How a nanobody fits a STAS/SEC14 domain-containing protein

The nanobody covers a mostly helical surface of its target, a STAS/SEC14 domain-containing protein from Cytophagales, and reaches onto neighboring strands and loops. All structures and binding effects here are computational predictions, with no experimental measurements behind them.

Target sequence: MEYVYKNKFLQVTYDADRKLMINTWLPECKYMTDTDYKAQMMEYAERVEKYRPDVSMADAINFLYTITPEIQDWTNSEFMPRFIGAGVKKQAFLVSKDLFSQVSVEQTMNEEQNIKAFQFRYFKSREEALGWLTNS

Starting nanobody: QVQLQESGGGLVQPGGSLRLSCAASGSGTSFFGQGWYRQPPGKQREWVATILVNGDIDYADSVKGRFAISRDNAKNTVYLQMNDLKPEDTAVYYCNAVSIFSESWGQGTQVTVSS

In silico complex, binder last:
Amino acid sequence: MEYVYKNKFLQVTYDADRKLMINTWLPECKYMTDTDYKAQMMEYAERVEKYRPDVSMADAINFLYTITPEIQDWTNSEFMPRFIGAGVKKQAFLVSKDLFSQVSVEQTMNEEQNIKAFQFRYFKSREEALGWLTNS
Amino acid sequence: QVQLQESGGGLVQPGGSLRLSCAASGSGTSFFGQGWYRQPPGKQREWVATILVNGDIDYADSVKGRFAISRDNAKNTVYLQMNDLKPEDTAVYYCNAVSIFSESWGQGTQVTVSS
Repeated sequence: MEYVYKNKFLQVTYDADRKLMINTWLPECKYMTDTDYKAQMMEYAERVEKYRPDVSMADAINFLYTITPEIQDWTNSEFMPRFIGAGVKKQAFLVSKDLFSQVSVEQTMNEEQNIKAFQFRYFKSREEALGWLTNS
Repeated sequence: QVQLQESGGGLVQPGGSLRLSCAASGSGTSFFGQGWYRQPPGKQREWVATILVNGDIDYADSVKGRFAISRDNAKNTVYLQMNDLKPEDTAVYYCNAVSIFSESWGQGTQVTVSS
């Protein structure tokens, strides 16, 4: 495992053995401007394209930056095509307890169908997220 | 605050066709994935089809070759063209839309395939 990008807002590590990329948001990110956020996402996209991980985790426990609808639209239109286009198959979001409670029920029901080319899930436990990403 | 509205369900004979629509309205209507699920009577909801923001499409094996998902970005609408319908396709069909940190669902539209 090695750092492939690191600054005060965001750290990105890559584990070549598991083809696992982890982006970790740091507490300072709550002070990011929209320009800062977009810059971090573009740097992350470059690493995803370079390393082409099979699986990815976003550690968003400390992600306190406020996402507006405009930033969400930008992320979906400018970032996500590059991310999916690089070939990522599974994306885990490690998130706060509050957000996890909002999304958890639907994820459980979909596991038995094993059917999407690109899957994503939310977790409140890092260990559970890693297990799902690696099928441990 | 995104709202999804399904339409196009109804009663159809076996072998018939229906086209479902899912219109998105409200703020933040860009999504990285949109799709269709269905809940047959007395069964759990199951995945049917997905269209991703990069244009990739995938289908459940049970509907491949009969169903086609498409998207009209100008209308913020996703469609499910359902051909050669069978009694086992009877279900409430739900659309969903996924973005970073959010997932939205429609209210569902009933499709009944009966002779």

Residues are numbered sequentially along each chain, not by an antibody scheme. Mutations are always in the binder, whose binding loops are CDR1, CDR2 and CDR3. Each trial is compared with the reference, the best design so far.

1. What does G28L do in CDR1? Prediction: It ranks worse. Gly28 only grazes the target's Pro69 and Asp73, and the leucine variant has no reliable placement on the target. The loop may need glycine's flexibility or lack room for a side chain.

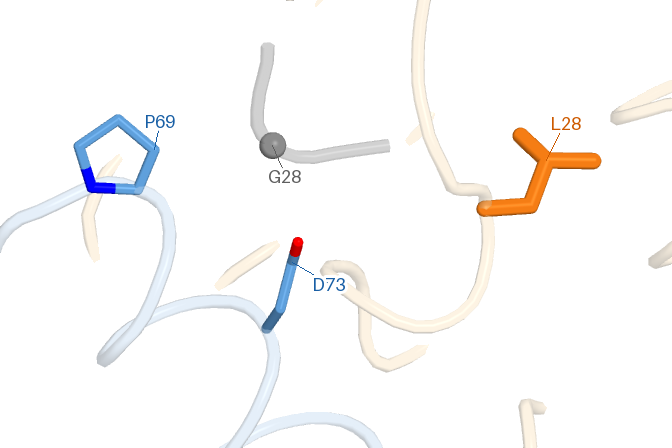
G28L, overlaid on the reference pose near target Pro69 and Asp73, with the old side chain gray, the new one orange and target residues blue. Throughout, dashed lines are the polar contacts of just the one model drawn; some don't hold up in repeat predictions, and the text doesn't count them.

2. How does S30A/S99L, spanning CDR1 and CDR3, compare? Prediction: The pair is computed to be unfavorable. Ser30 hydrogen-bonds through its backbone to target Asp73 and Asn76, while Ser99 hydrogen-bonds to target Gln72. Removing both hydroxyls may suit this polar helix poorly, though the variant's position is too uncertain to show what is lost.

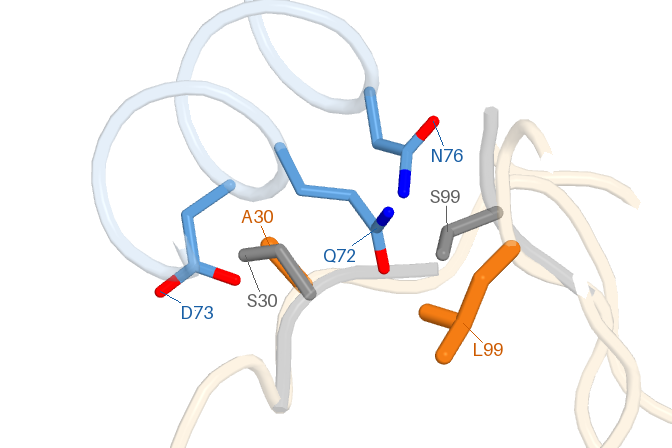
S30A/S99L with target Gln72, Asp73 and Asn76.

3. What follows from F32I/F101Y, in CDR1 and CDR3? Prediction: The design ranks worse. Phe32 rests on target Met80, Phe118 and Phe120, and Phe101 lies against target Ile67, Phe93, Leu99 and Tyr122. No dependable complex emerges. Losing the first ring or adding a hydroxyl to the second could each disturb a hydrophobic fit.

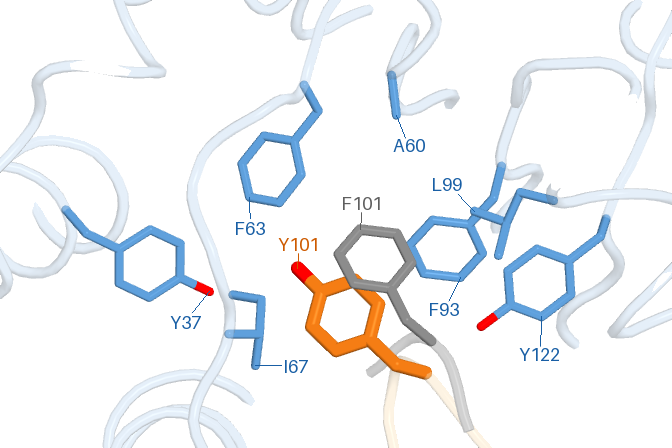
F101Y among target Ile67, Phe93, Leu99 and Tyr122.

4. Where does V53T/F101M, in CDR2 and CDR3, rank? Prediction: It ranks worse, with no settled binding mode. Val53 sits against target Met80 and Pro81, where threonine would bring a polar group to a nonpolar surface. Methionine keeps position 101 hydrophobic but lacks a flat ring. Either change could be responsible.

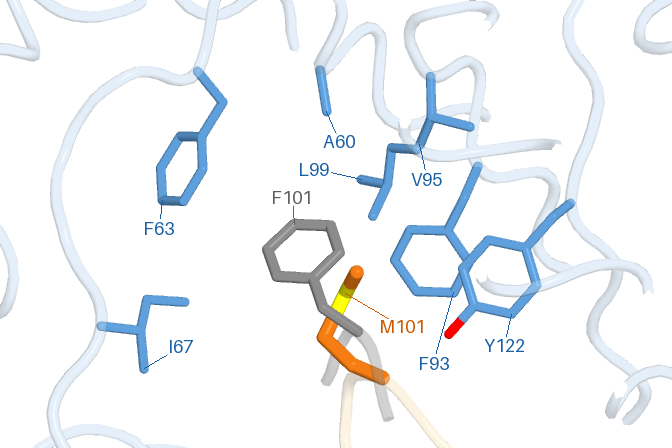
F101M with target Ile67, Phe93, Leu99 and Tyr122.

5. How does F31Y/F101N, in CDR1 and CDR3, fare? Prediction: This combination is computed to be unfavorable and cannot be placed reliably. Phe31 merely brushes target Asn76, whereas Phe101 occupies a hydrophobic pocket. A small polar amide in that pocket is the likelier problem, although the mutations are not tested separately.

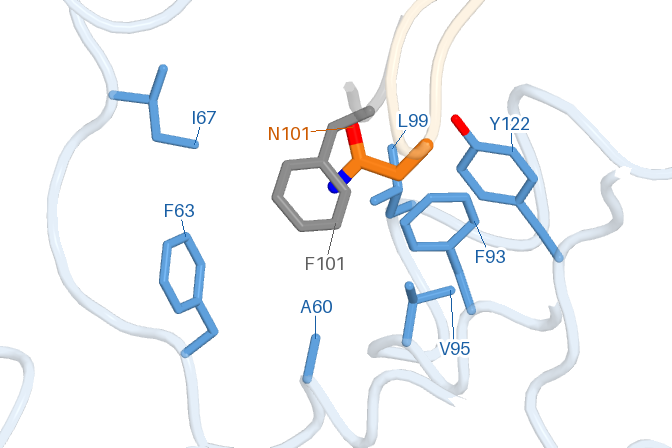
F101N, overlaid on the reference pose near target Ile67, Phe93, Leu99 and Tyr122.

6. What is the effect of F32N alone in CDR1? Prediction: It ranks worse. The complex is no longer well defined, probably because asparagine cannot replace the ring's broad nonpolar contact with target Met80, Phe118 and Phe120. Here the outcome belongs to position 32 alone.

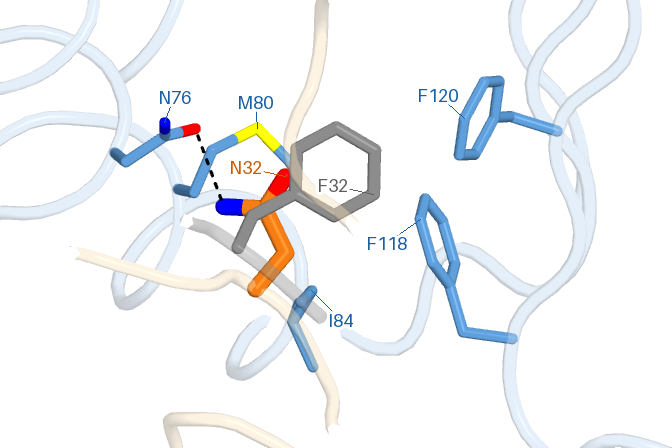
F32N with target Met80, Phe118 and Phe120.

7. How does N54W/S99T, in CDR2 and CDR3, turn out? Prediction: The result is computed to be unfavorable. Asn54 leans on target Ile84, and Ser99 bonds to target Gln72. Tryptophan is much bulkier, and threonine adds a branch beside the hydroxyl. Crowding is plausible at either site, but the variant's arrangement remains unresolved.

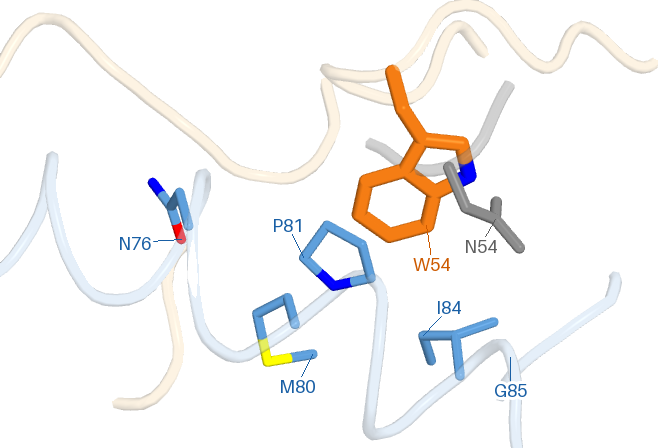
N54W near target Met80, Pro81 and Ile84.

8. What happens with S99R alone in CDR3? Prediction: The mutant ranks worse and lacks a trustworthy placement. Arginine can donate hydrogen bonds, but its long, charged side chain may not fit where serine meets target Gln72. A size limit would also agree with the leucine and threonine trials.

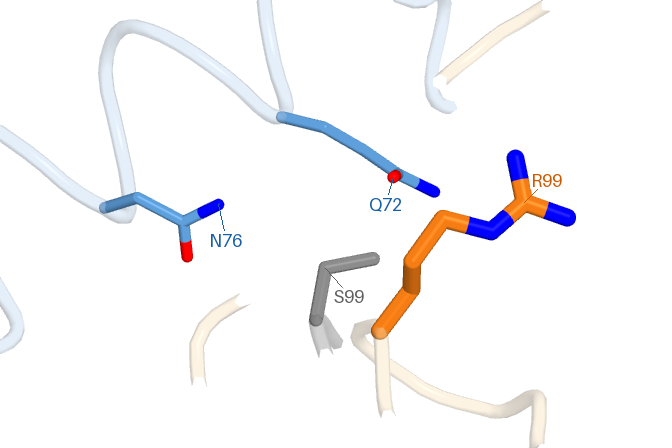
S99R with target Gln72 and Asn76.

9. What comes of F32W/T50V, in CDR1 and CDR2? Prediction: They are computed to be unfavorable together, and the docking is uncertain. Thr50 has no persistent target contact. Tryptophan keeps position 32 aromatic but may be too large beside target Met80, Phe118 and Phe120; an indirect effect of Val50 is also possible.

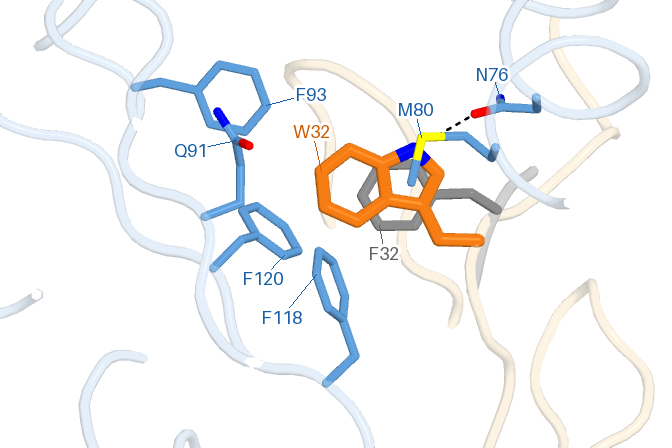
F32W with target Met80, Phe118 and Phe120.

10. How does V53L/S102F, in CDR2 and CDR3, measure up? Prediction: It ranks worse. Val53 meets target Met80 and Pro81, while Ser102 only skims target Gln72 and Tyr122. Both replacements add hydrophobic bulk, but with no clear model of the complex, the contacts cannot explain the decline.

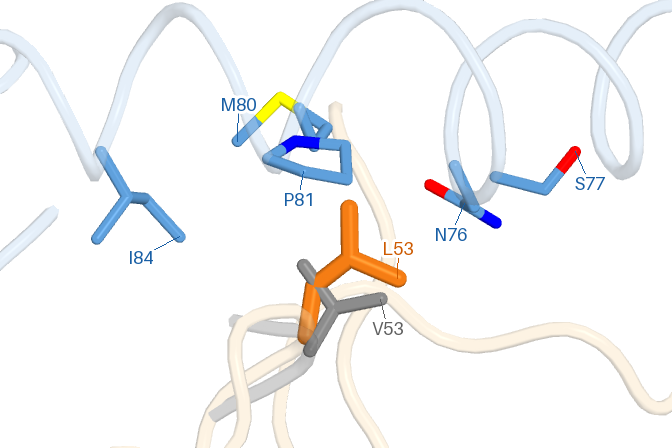
V53L, overlaid on the reference pose near target Met80, Pro81 and Ile84.

11. What does S27R/G28L do in CDR1? Prediction: The double mutant is computed to be unfavorable, again without a stable placement. Both original residues lightly touch target Pro69, and Gly28 also grazes target Asp73. Arginine might be expected to attract that aspartate, but it does not rescue Leu28.

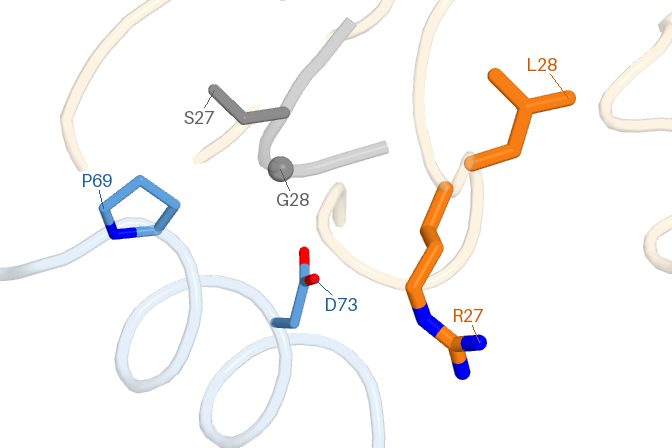
S27R/G28L, overlaid on the reference pose near target Pro69 and Asp73.

12. What results from S99R/I100F in CDR3? Prediction: This variant ranks worse, and its orientation is unclear. Ile100 nestles against target Thr75 and Phe93, with a backbone hydrogen bond to target Gln72. Since S99R is unfavorable by itself, little can be concluded about phenylalanine at position 100.

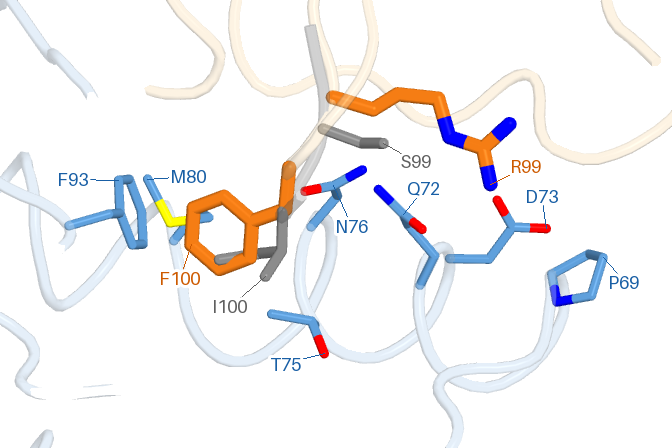
S99R/I100F with target Gln72, Thr75, Asn76 and Phe93.

13. How does G33M/S102K, in CDR1 and CDR3, compare? Prediction: It ranks far better and becomes the reference. Gly33 has no lasting contact, whereas Met33 just reaches target Phe118 and Phe120. Position 102 goes from a glancing touch to a backbone hydrogen bond with target Tyr122. Binder Tyr37 gains packing on target Thr108, while binder Ser99 loses its bond to target Gln72. Methionine suits an aromatic patch, and lysine may reposition CDR3, but neither can be credited alone.

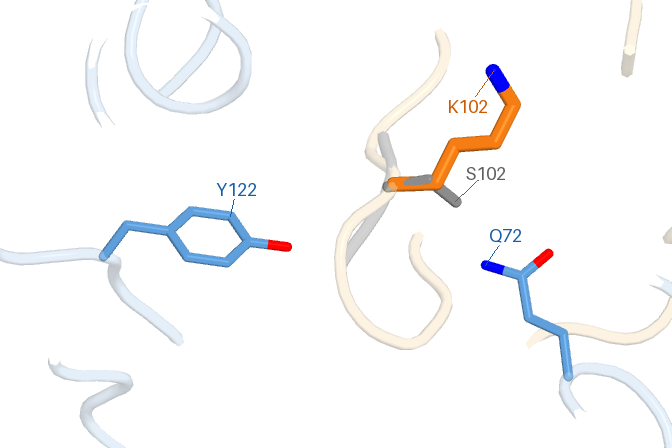
S102K with target Gln72 and Tyr122.

14. What does F32L/D58Y, in CDR1 and CDR2, bring? Prediction: The pair is computed to be unfavorable. Leu32 keeps phenylalanine's packing partners, but Tyr58 only rests on target Ala117, giving up aspartate's hydrogen bond to that residue's backbone and its contact with target Lys116. The binder shifts: its Tyr37 and Trp47 lose Lys116, and Tyr37 also leaves target Thr108. New contacts, from binder Asn54 to target Pro81 and the binder Ile100 backbone to target Tyr122, apparently do not compensate.

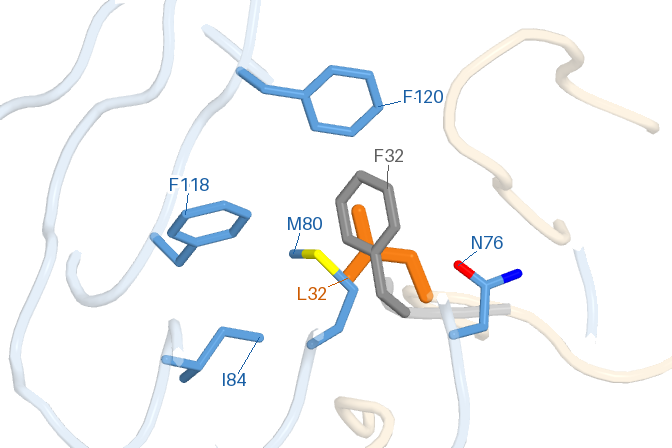
F32L with target Met80, Phe118 and Phe120.

15. Where does V53S/S99R, in CDR2 and CDR3, land? Prediction: It ranks far worse, with no credible docked arrangement. Serine strips away the nonpolar bulk that Val53 sets against target Met80 and Pro81. Ser99 now only brushes target Gln72, Asn76, Phe120 and Tyr122, yet arginine may still crowd this spot. Their shares of the loss are unknown.

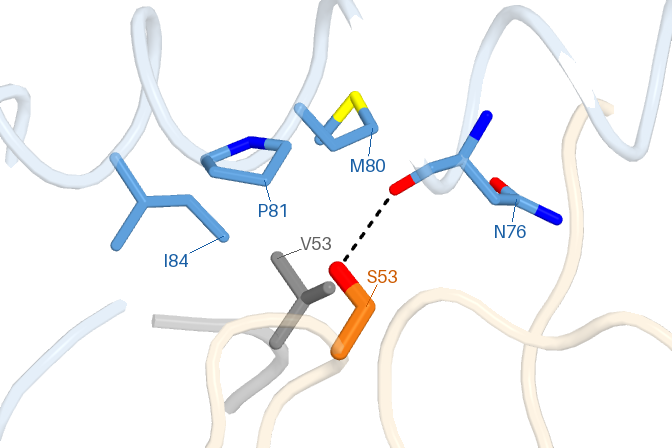
V53S with target Met80, Pro81 and Ile84.

16. What is the effect of V98A in CDR3? Prediction: The mutation is computed to be favorable and is carried forward. Alanine retains valine's contact with target Phe120, and binder Met33 now packs properly against target Phe118. The smaller side chain may give the methionine room to settle.

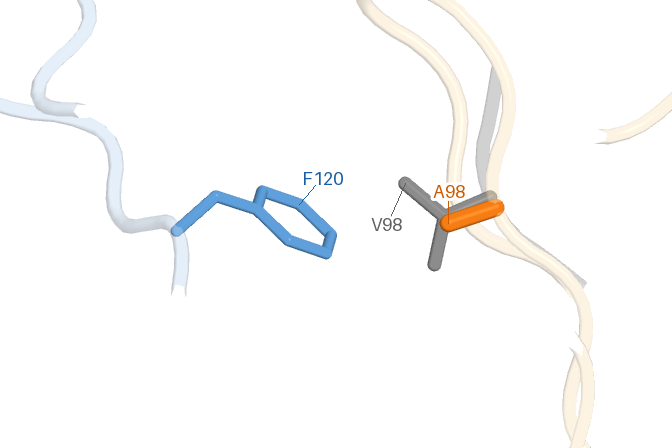
V98A with target Phe120.

17. How does S30T/D58E, in CDR1 and CDR2, fare? Prediction: It ranks better and becomes the reference. Thr30 keeps serine's backbone bonds to target Asp73 and Asn76, adds a side-chain hydrogen bond to Asp73, and extends its packing to Asn76 and Ser77. Glu58 preserves the bond to the target's Ala117 backbone and lies against Lys116, which Asp58 no longer does in the preceding design. Binder Phe32 also gains contact with target Asn76. Both mutations keep their polar chemistry while adding a carbon, and either may drive the gain.

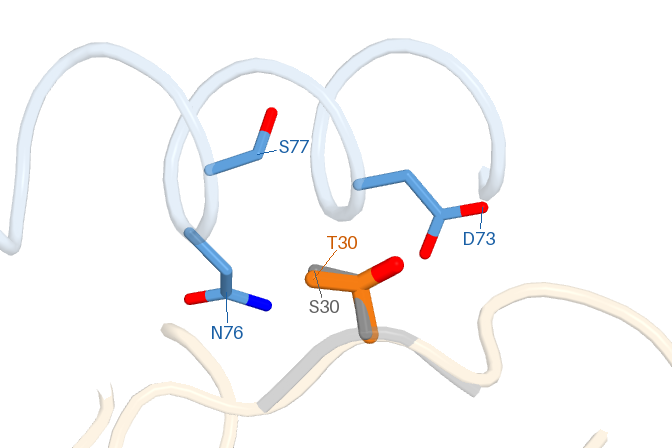
S30T with target Asp73, Asn76 and Ser77.

The best design overall carries S30T/G33M/D58E/V98A/S102K. It ranks far better than the start, and its predicted interface is moderately confident.

Final nanobody: QVQLQESGGGLVQPGGSLRLSCAASGSGTTFFMQGWYRQPPGKQREWVATILVNGDIEYADSVKGRFAISRDNAKNTVYLQMNDLKPEDTAVYYCNAASIFKESWGQGTQVTVSS

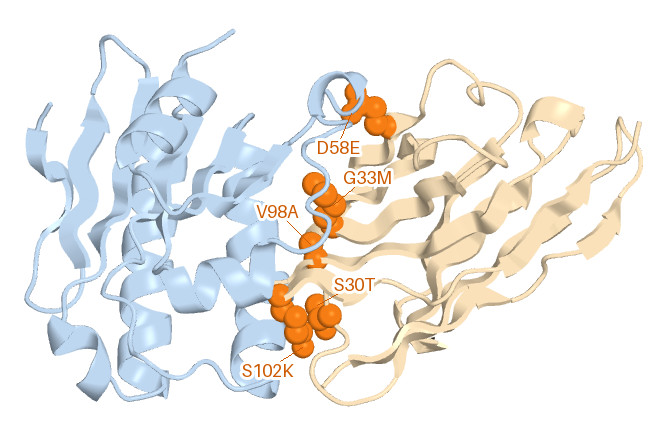
The final complex, with the target pale blue, the binder pale orange and side chains that differ from the start as orange spheres.

The predictions favor a binder that covers the target's hydrophobic patches with closely fitted side chains. Phe32 and Met33 cover target Phe118 and Phe120, with a small alanine at 98 alongside. Ile100 and Phe101 meet target Phe93, and Phe101 extends into the pocket lined by Ile67, Leu99 and Tyr122. Nonpolar Leu52 and Val53 lie on the target helix bearing Met80, Pro81 and Ile84.

Around these patches, the models favor threonine at 30 against target Asp73, a small serine at 99 now bonded to target Asn76, and glutamate at 58 by target Lys116 and Ala117. Lysine at 102 arrives with the largest gain, though its own contribution is uncertain.

The computed results argue against leucine at 28, asparagine at 32 and arginine at 99, each unfavorable alone. Other replacements of Phe32 and Ser99, and all those of Val53 and Phe101, also rank worse, but only in pairs, so the case against them is weaker.